Client: A phenylalanine on a helix, among valines, prolines and arginines, marks this site on a YcgL domain-containing protein from Arenimonas. My binder is a nanobody.

The target sequence: MDMKRAPAAMPGADEVVLEIRSHYRLKDKPVRMLEVLRVFLPREAQATYEALRRGEVVPVRRGPRAPLEQLASSMEAQGFEVAVRPAGAR

The starting nanobody: QVQLVESGGGLVQAGGSLRLSCAASGSTFSEYNVGWYRQAPGKQRDFLAVITAGGLTLYADSVKGRFTISRDNAKNTAYLQMNSLKVEDTAVYYCAAIDLFGDFKFYWGQGTQVTVSS

Structure prediction before any mutation:
Amino acid sequence: MDMKRAPAAMPGADEVVLEIRSHYRLKDKPVRMLEVLRVFLPREAQATYEALRRGEVVPVRRGPRAPLEQLASSMEAQGFEVAVRPAGAR
Amino acid sequence: QVQLVESGGGLVQAGGSLRLSCAASGSTFSEYNVGWYRQAPGKQRDFLAVITAGGLTLYADSVKGRFTISRDNAKNTAYLQMNSLKVEDTAVYYCAAIDLFGDFKFYWGQGTQVTVSS
Repeated sequence: MDMKRAPAAMPGADEVVLEIRSHYRLKDKPVRMLEVLRVFLPREAQATYEALRRGEVVPVRRGPRAPLEQLASSMEAQGFEVAVRPAGAR
Repeated sequence: QVQLVESGGGLVQAGGSLRLSCAASGSTFSEYNVGWYRQAPGKQRDFLAVITAGGLTLYADSVKGRFTISRDNAKNTAYLQMNSLKVEDTAVYYCAAIDLFGDFKFYWGQGTQVTVSS
């Protein structure tokens, strides 16, 4: 839990990367998964779907933390396993 | 820039229903996806439902079957019909206009309080 105003920020704290790691319905409802991707990641949906089917972790967006955390929360509500990590983290 | 105003919140007994409205102004409402989210104190803002410009809907599992999102583009308004309300549905409810094609942005309304009493 951080304060409203932090002292020196960690390197890369300004930008984050949203990664999609898996979906619990990947094997039994692949059409549903693609439908959800098309709603939230319209430009990335087909490529992300194909990479997830291959077992890959997909970095789908880089940018400001607040909207990307909101997107991550929305996708988690649809069954995706996601992570938001600082840009430049290994 | 789109501006959103939520209305229709209030106090309701468990098992009851409410219909929330999200009125849009200042931009082309019909081109946005519209979502409903909620936030209880000390918690993050949780996804509930989204309706696309083309009318496709998605719901969080916690509300599927009880909540229905809809839109009326002629009135620049989206709705959330909430049935079978539970005490855990108590929160501030927000609508969002979501631009997924330009800069990725959420435009939020001010929120409307929903309180479900047992």

Consultant: That is the target's F40. Every structure and outcome here comes from computational prediction, not measurement. Numbering runs sequentially along each chain, without an antibody scheme. Each trial modifies the best design so far, the incumbent, and is compared with it.

Client: Would F104W strengthen the nanobody's grip on the target?

Consultant: No, the predicted grip weakens. F104, in the CDR3 loop, rests against target R61, P67 and L71, whereas the variant has no reliable placement. Tryptophan is also aromatic, but may be too bulky here.

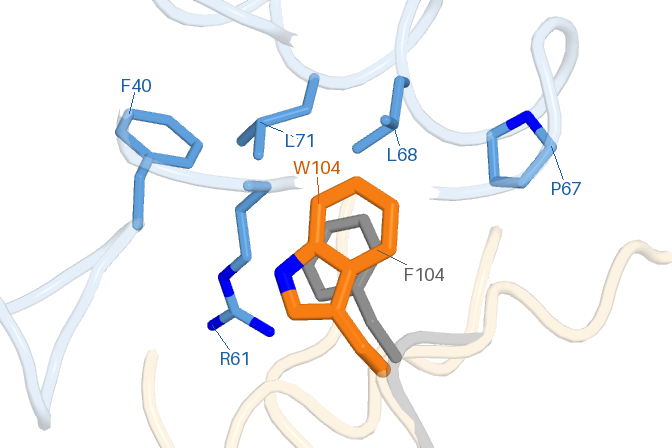
F104W, with the old side chain gray, the new one orange, and target F40, R61, P67, L68 and L71 blue. Each close-up shows one of several predicted models, with close polar atoms joined by dashes; the text goes by what most predictions agree on, which may be fewer bonds.

Client: Is T52V+L56I+L58F worth pursuing for binding?

Consultant: No, it is predicted to bind far worse. In the incumbent's CDR2, T52 meets target V39, L56 grazes it, and L58 covers target V36, V39 and F40. The variant's position is uncertain, and no single change can be blamed.

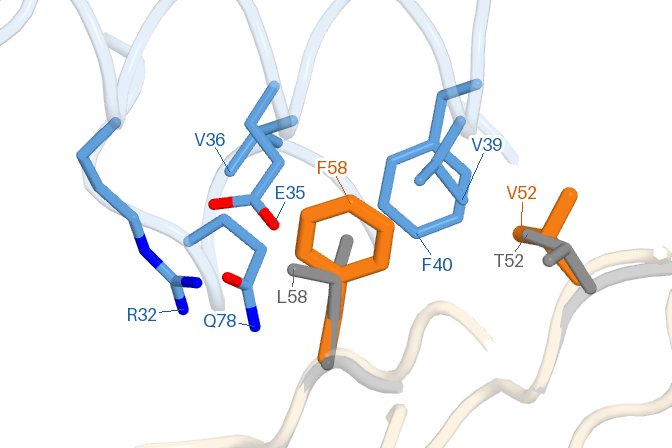
L58F and T52V, overlaid on the incumbent's pose, near target V36, V39 and F40.

Client: What does D103E do to affinity?

Consultant: It leaves predicted affinity about the same, so the incumbent stays. Neither aspartate nor the longer glutamate keeps contact with the target, and the charge is unchanged.

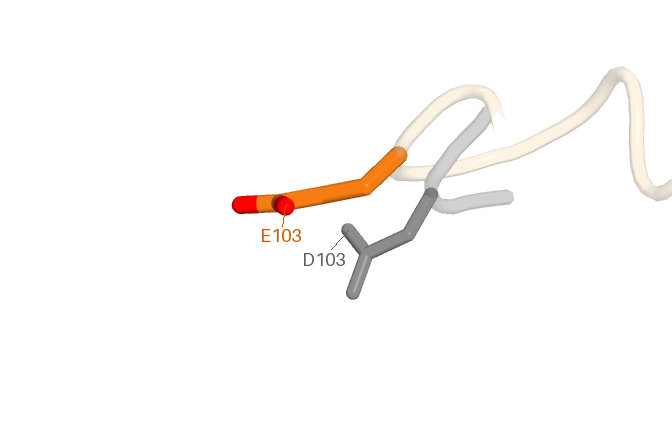
D103E, with no target residue near enough to draw.

Client: State how L58G alters the interaction with the target.

Consultant: The modelled interaction is greatly diminished. Glycine removes the side chain that covers target V36, V39 and F40, and no dependable arrangement emerges. As a lone change, it suggests that covering this hydrophobic patch matters, though added backbone flexibility could contribute.

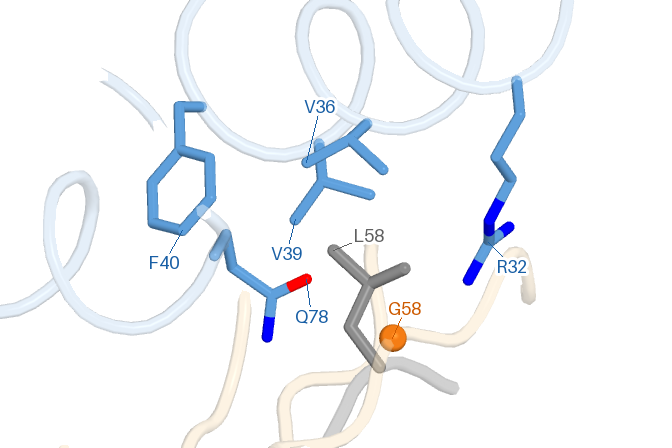
L58G beside target V36, V39, F40 and Q78.

Client: With F104D, does the binder become more or less sticky?

Consultant: Far less sticky, by prediction, and its placement is unclear. Aspartate might seem a partner for target R61, but the ring it replaces also touches target P67 and L71. Burying a charge against those nonpolar residues is probably costly.

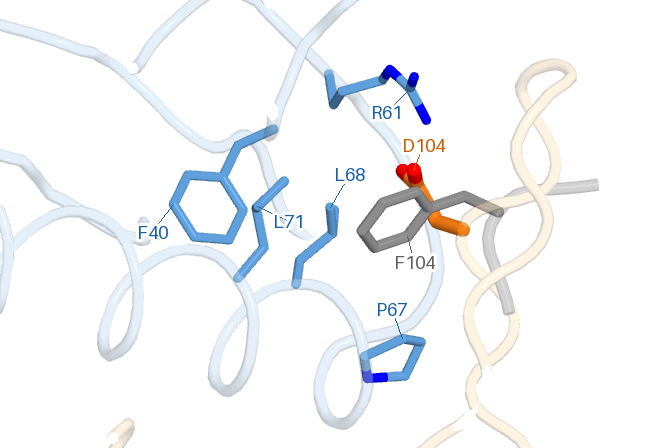
F104D, overlaid on the incumbent's pose, near target R61, P67 and L71.

Client: Would L58T+L100W+F101K strengthen the grip?

Consultant: No, the computed grip is far weaker, with no trustworthy pose. Binder L58 normally covers the patch around target V39, binder L100 meets target F40 and P42, and binder F101 shares that proline. Disturbing hydrophobic contacts in both loops may be too much, but the effects cannot be separated.

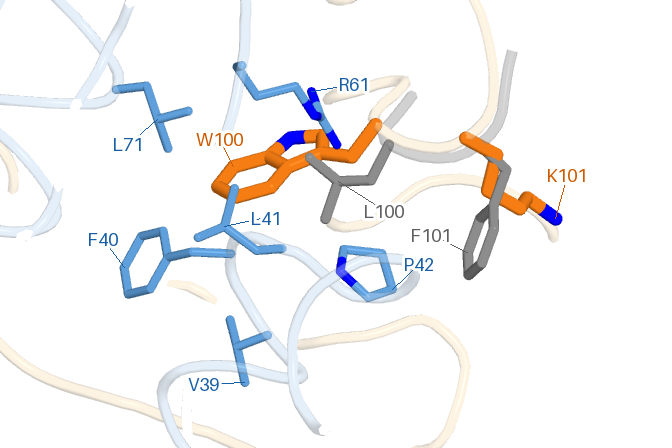
L100W and F101K near target F40, P42 and R61.

Client: Is V34I+L56V+K105Q worth pursuing?

Consultant: Yes, it is predicted to bind better and becomes the incumbent. Binder positions 34 and 105 have no lasting target contact before or after, and V56 only brushes target V39, as leucine does. The contacts do not explain this gain.

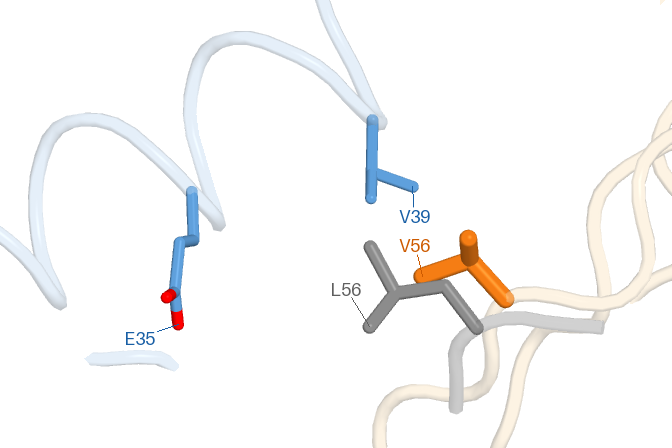
L56V beside target E35 and V39.

Client: What does T52S do to affinity?

Consultant: It raises predicted affinity and is carried forward. Serine lacks threonine's methyl group and loses steady contact with target V39. Meanwhile, binder V56 settles against target E35 and V39, and binder F106 reaches target L71. The smaller residue may let its neighbors sit closer.

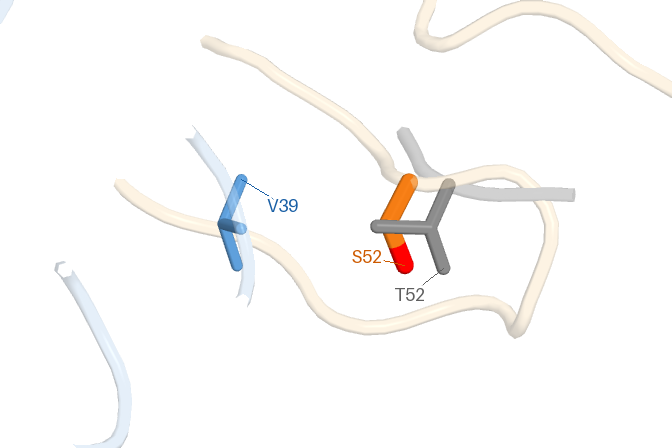
T52S beside target V39.

Client: State how F101W alters the interaction.

Consultant: The predicted interaction is diminished. Both rings lie against target P42 and R43, so tryptophan adds no new partner, while binder F106 loses target L71. The larger ring may shift CDR3 unfavorably.

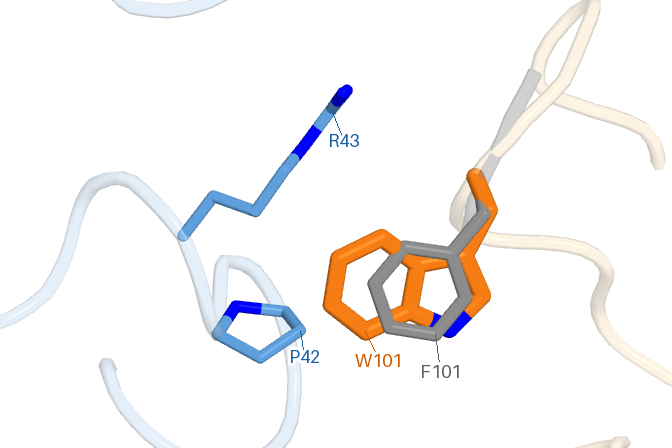
F101W beside target P42 and R43.

Client: With F104V, does the binder become more or less sticky?

Consultant: Stickier, by prediction, making this the new incumbent. Valine keeps the contacts with target R61, P67 and L71 and adds L68. Binder L100 also reaches target L71, and the backbone of binder G102 hydrogen-bonds to target R61. Given the tryptophan and aspartate results, a compact nonpolar side chain seems to seat this loop better.

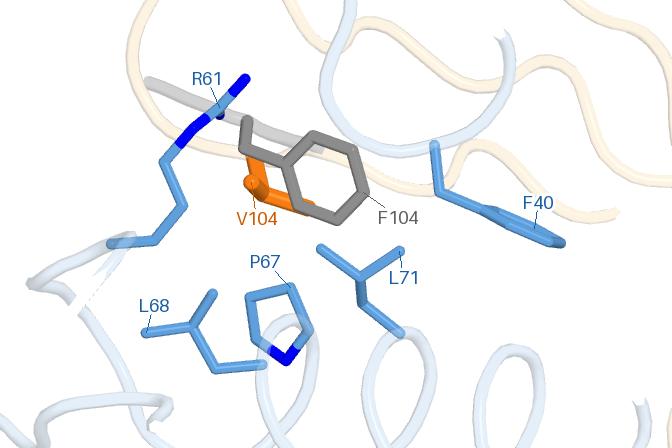
F104V among target R61, P67, L68 and L71.

Client: Would V104L+Q105Y+F106T strengthen the grip?

Consultant: No, the expected grip is far weaker, and the variant cannot be placed with confidence. In the incumbent, V104 and F106 both press on target P67 and L71, while binder Q105 has no steady partner. Lengthening the valine and removing the ring at 106 may spoil that shared fit, though neither change is isolated.

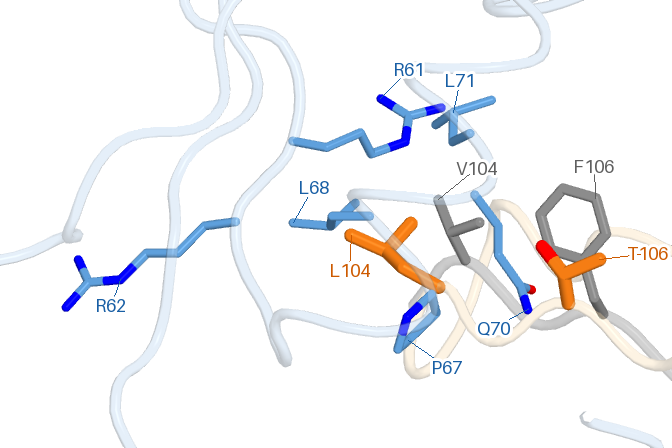
V104L and F106T near target P67, L68, Q70 and L71.

Client: Is A53P+F101G+Q105K worth pursuing?

Consultant: Not for binding, which is predicted to be about unchanged, so the incumbent stays. Binder positions 53 and 105 make no steady contact either way. Glycine at 101 gives up ring packing against target P42 and R43, but its backbone hydrogen-bonds to R43, perhaps compensating. The ring appears dispensable in this combination.

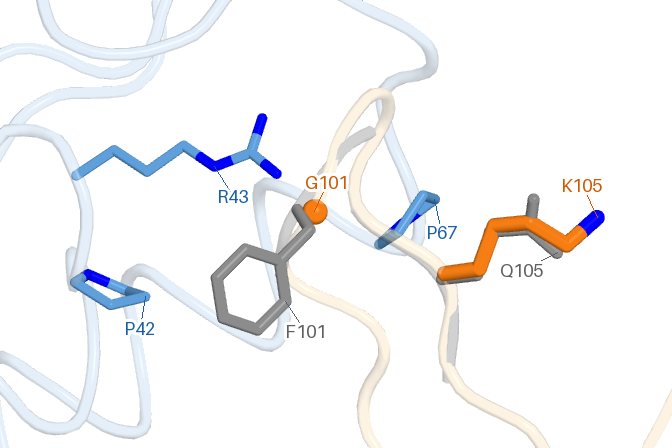
F101G and Q105K with target P42, R43 and P67.

Client: What does S52L do to affinity?

Consultant: It sharply reduces predicted affinity. In the current incumbent, S52 touches target V39, and leucine does too. However, binder N33 loses its hydrogen bond to that valine's backbone, binder V50 loses target F40, and binder V56 loses target E35. Extra bulk probably props the surfaces apart, consistent with serine outdoing threonine.

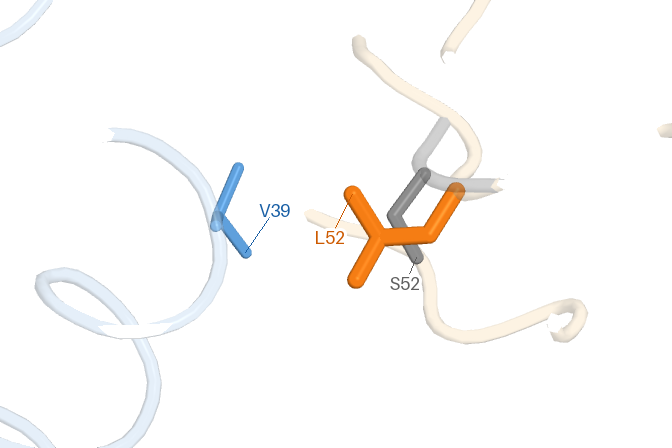
S52L beside target V39.

Client: State how L100Q+F101Q+F106W alters the interaction.

Consultant: The computed interaction is diminished, despite new hydrogen bonds. Binder Q100 bonds to the backbone of target V39 and F40, binder W106 to that of target P67, and the backbone of binder Q101 to target R43. But the ring packing at 101 disappears, binder V50 loses target F40, and binder V104 loses target R61 and L71. Polar groups must shed water to pair up, so the new bonds may not repay the lost packing.

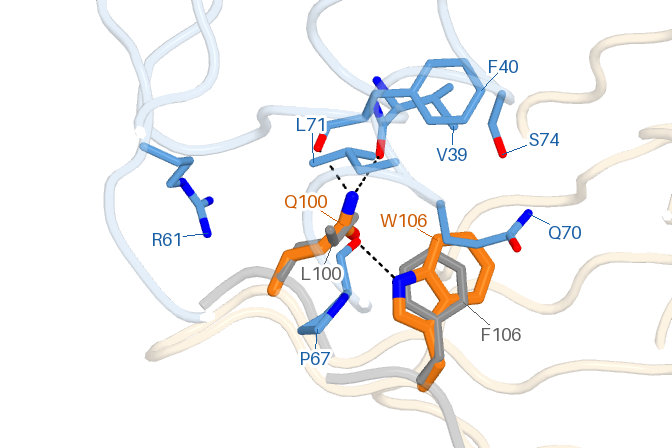
L100Q and F106W near target V39, F40, P67 and L71.

Client: With L100Y, does the binder become more or less sticky?

Consultant: Less sticky, as modelled. Tyrosine keeps leucine's contacts with target F40, P42 and L71 and its backbone bond to target R61, and adds target V39. Yet binder F47 and V50 both lose target F40, and binder V104 loses target L71. The ring seems to gain its place at its neighbors' expense.

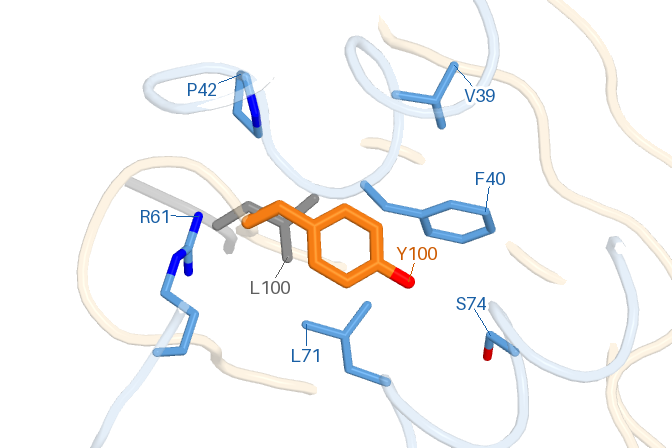
L100Y among target V39, F40, P42 and L71.

Client: Would Y59S+F101Q+F106I strengthen the grip?

Consultant: No, the predicted grip is far weaker. Binder position 59 keeps its backbone hydrogen bond to target Q78, but glutamine at 101 leaves target P42 and only skims R43. Isoleucine at 106 retains target P67 and Q70 without reaching L71, which binder L100 and V104 also lose. Uncovering that leucine is a plausible cause, though the responsible change is unresolved.

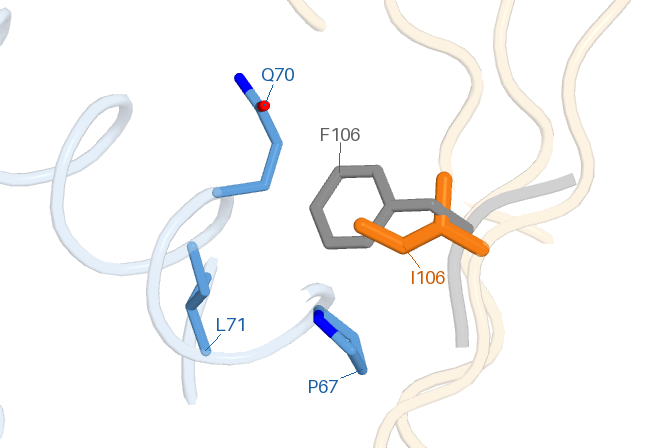
F106I beside target P67, Q70 and L71.

Client: Which design is best overall?

Consultant: The one carrying V34I+T52S+L56V+F104V+K105Q. It is predicted to bind far better than the start, with a confidently modelled interface.

Its sequence: QVQLVESGGGLVQAGGSLRLSCAASGSTFSEYNIGWYRQAPGKQRDFLAVISAGGVTLYADSVKGRFTISRDNAKNTAYLQMNSLKVEDTAVYYCAAIDLFGDVQFYWGQGTQVTVSS

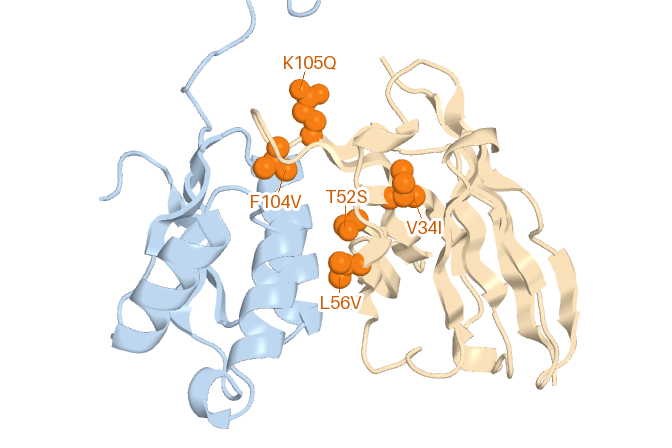
The final complex, with the target pale blue, the binder pale orange, and side chains that differ from the start as orange spheres.

Client: What does this target want from a binder?

Consultant: The predictions favor closely fitted nonpolar cover over target V39, F40 and L71. On the binder, that means leucine at 58 and 100, compact valine at 104, and small serine at 52, alongside V50 and V56. Phenylalanine at 106 looks worth keeping, though it is only replaced in combinations. Position 101 prefers phenylalanine to tryptophan, yet tolerates glycine in one combination.

Around these, binder Y37, F47 and W108 lie along the target helix bearing Q70 and S74. Hydrogen bonds link binder N33 to target V39, binder Y37 to target S74, and the binder's backbone to target Q78 and R61.

The predictions argue against extra bulk at binder positions 52, 100 and 101, a large ring or negative charge at 104, and stripping the side chain from 58. They also disfavor contacts or hydrogen bonds gained at the cost of the packing around target F40 and L71.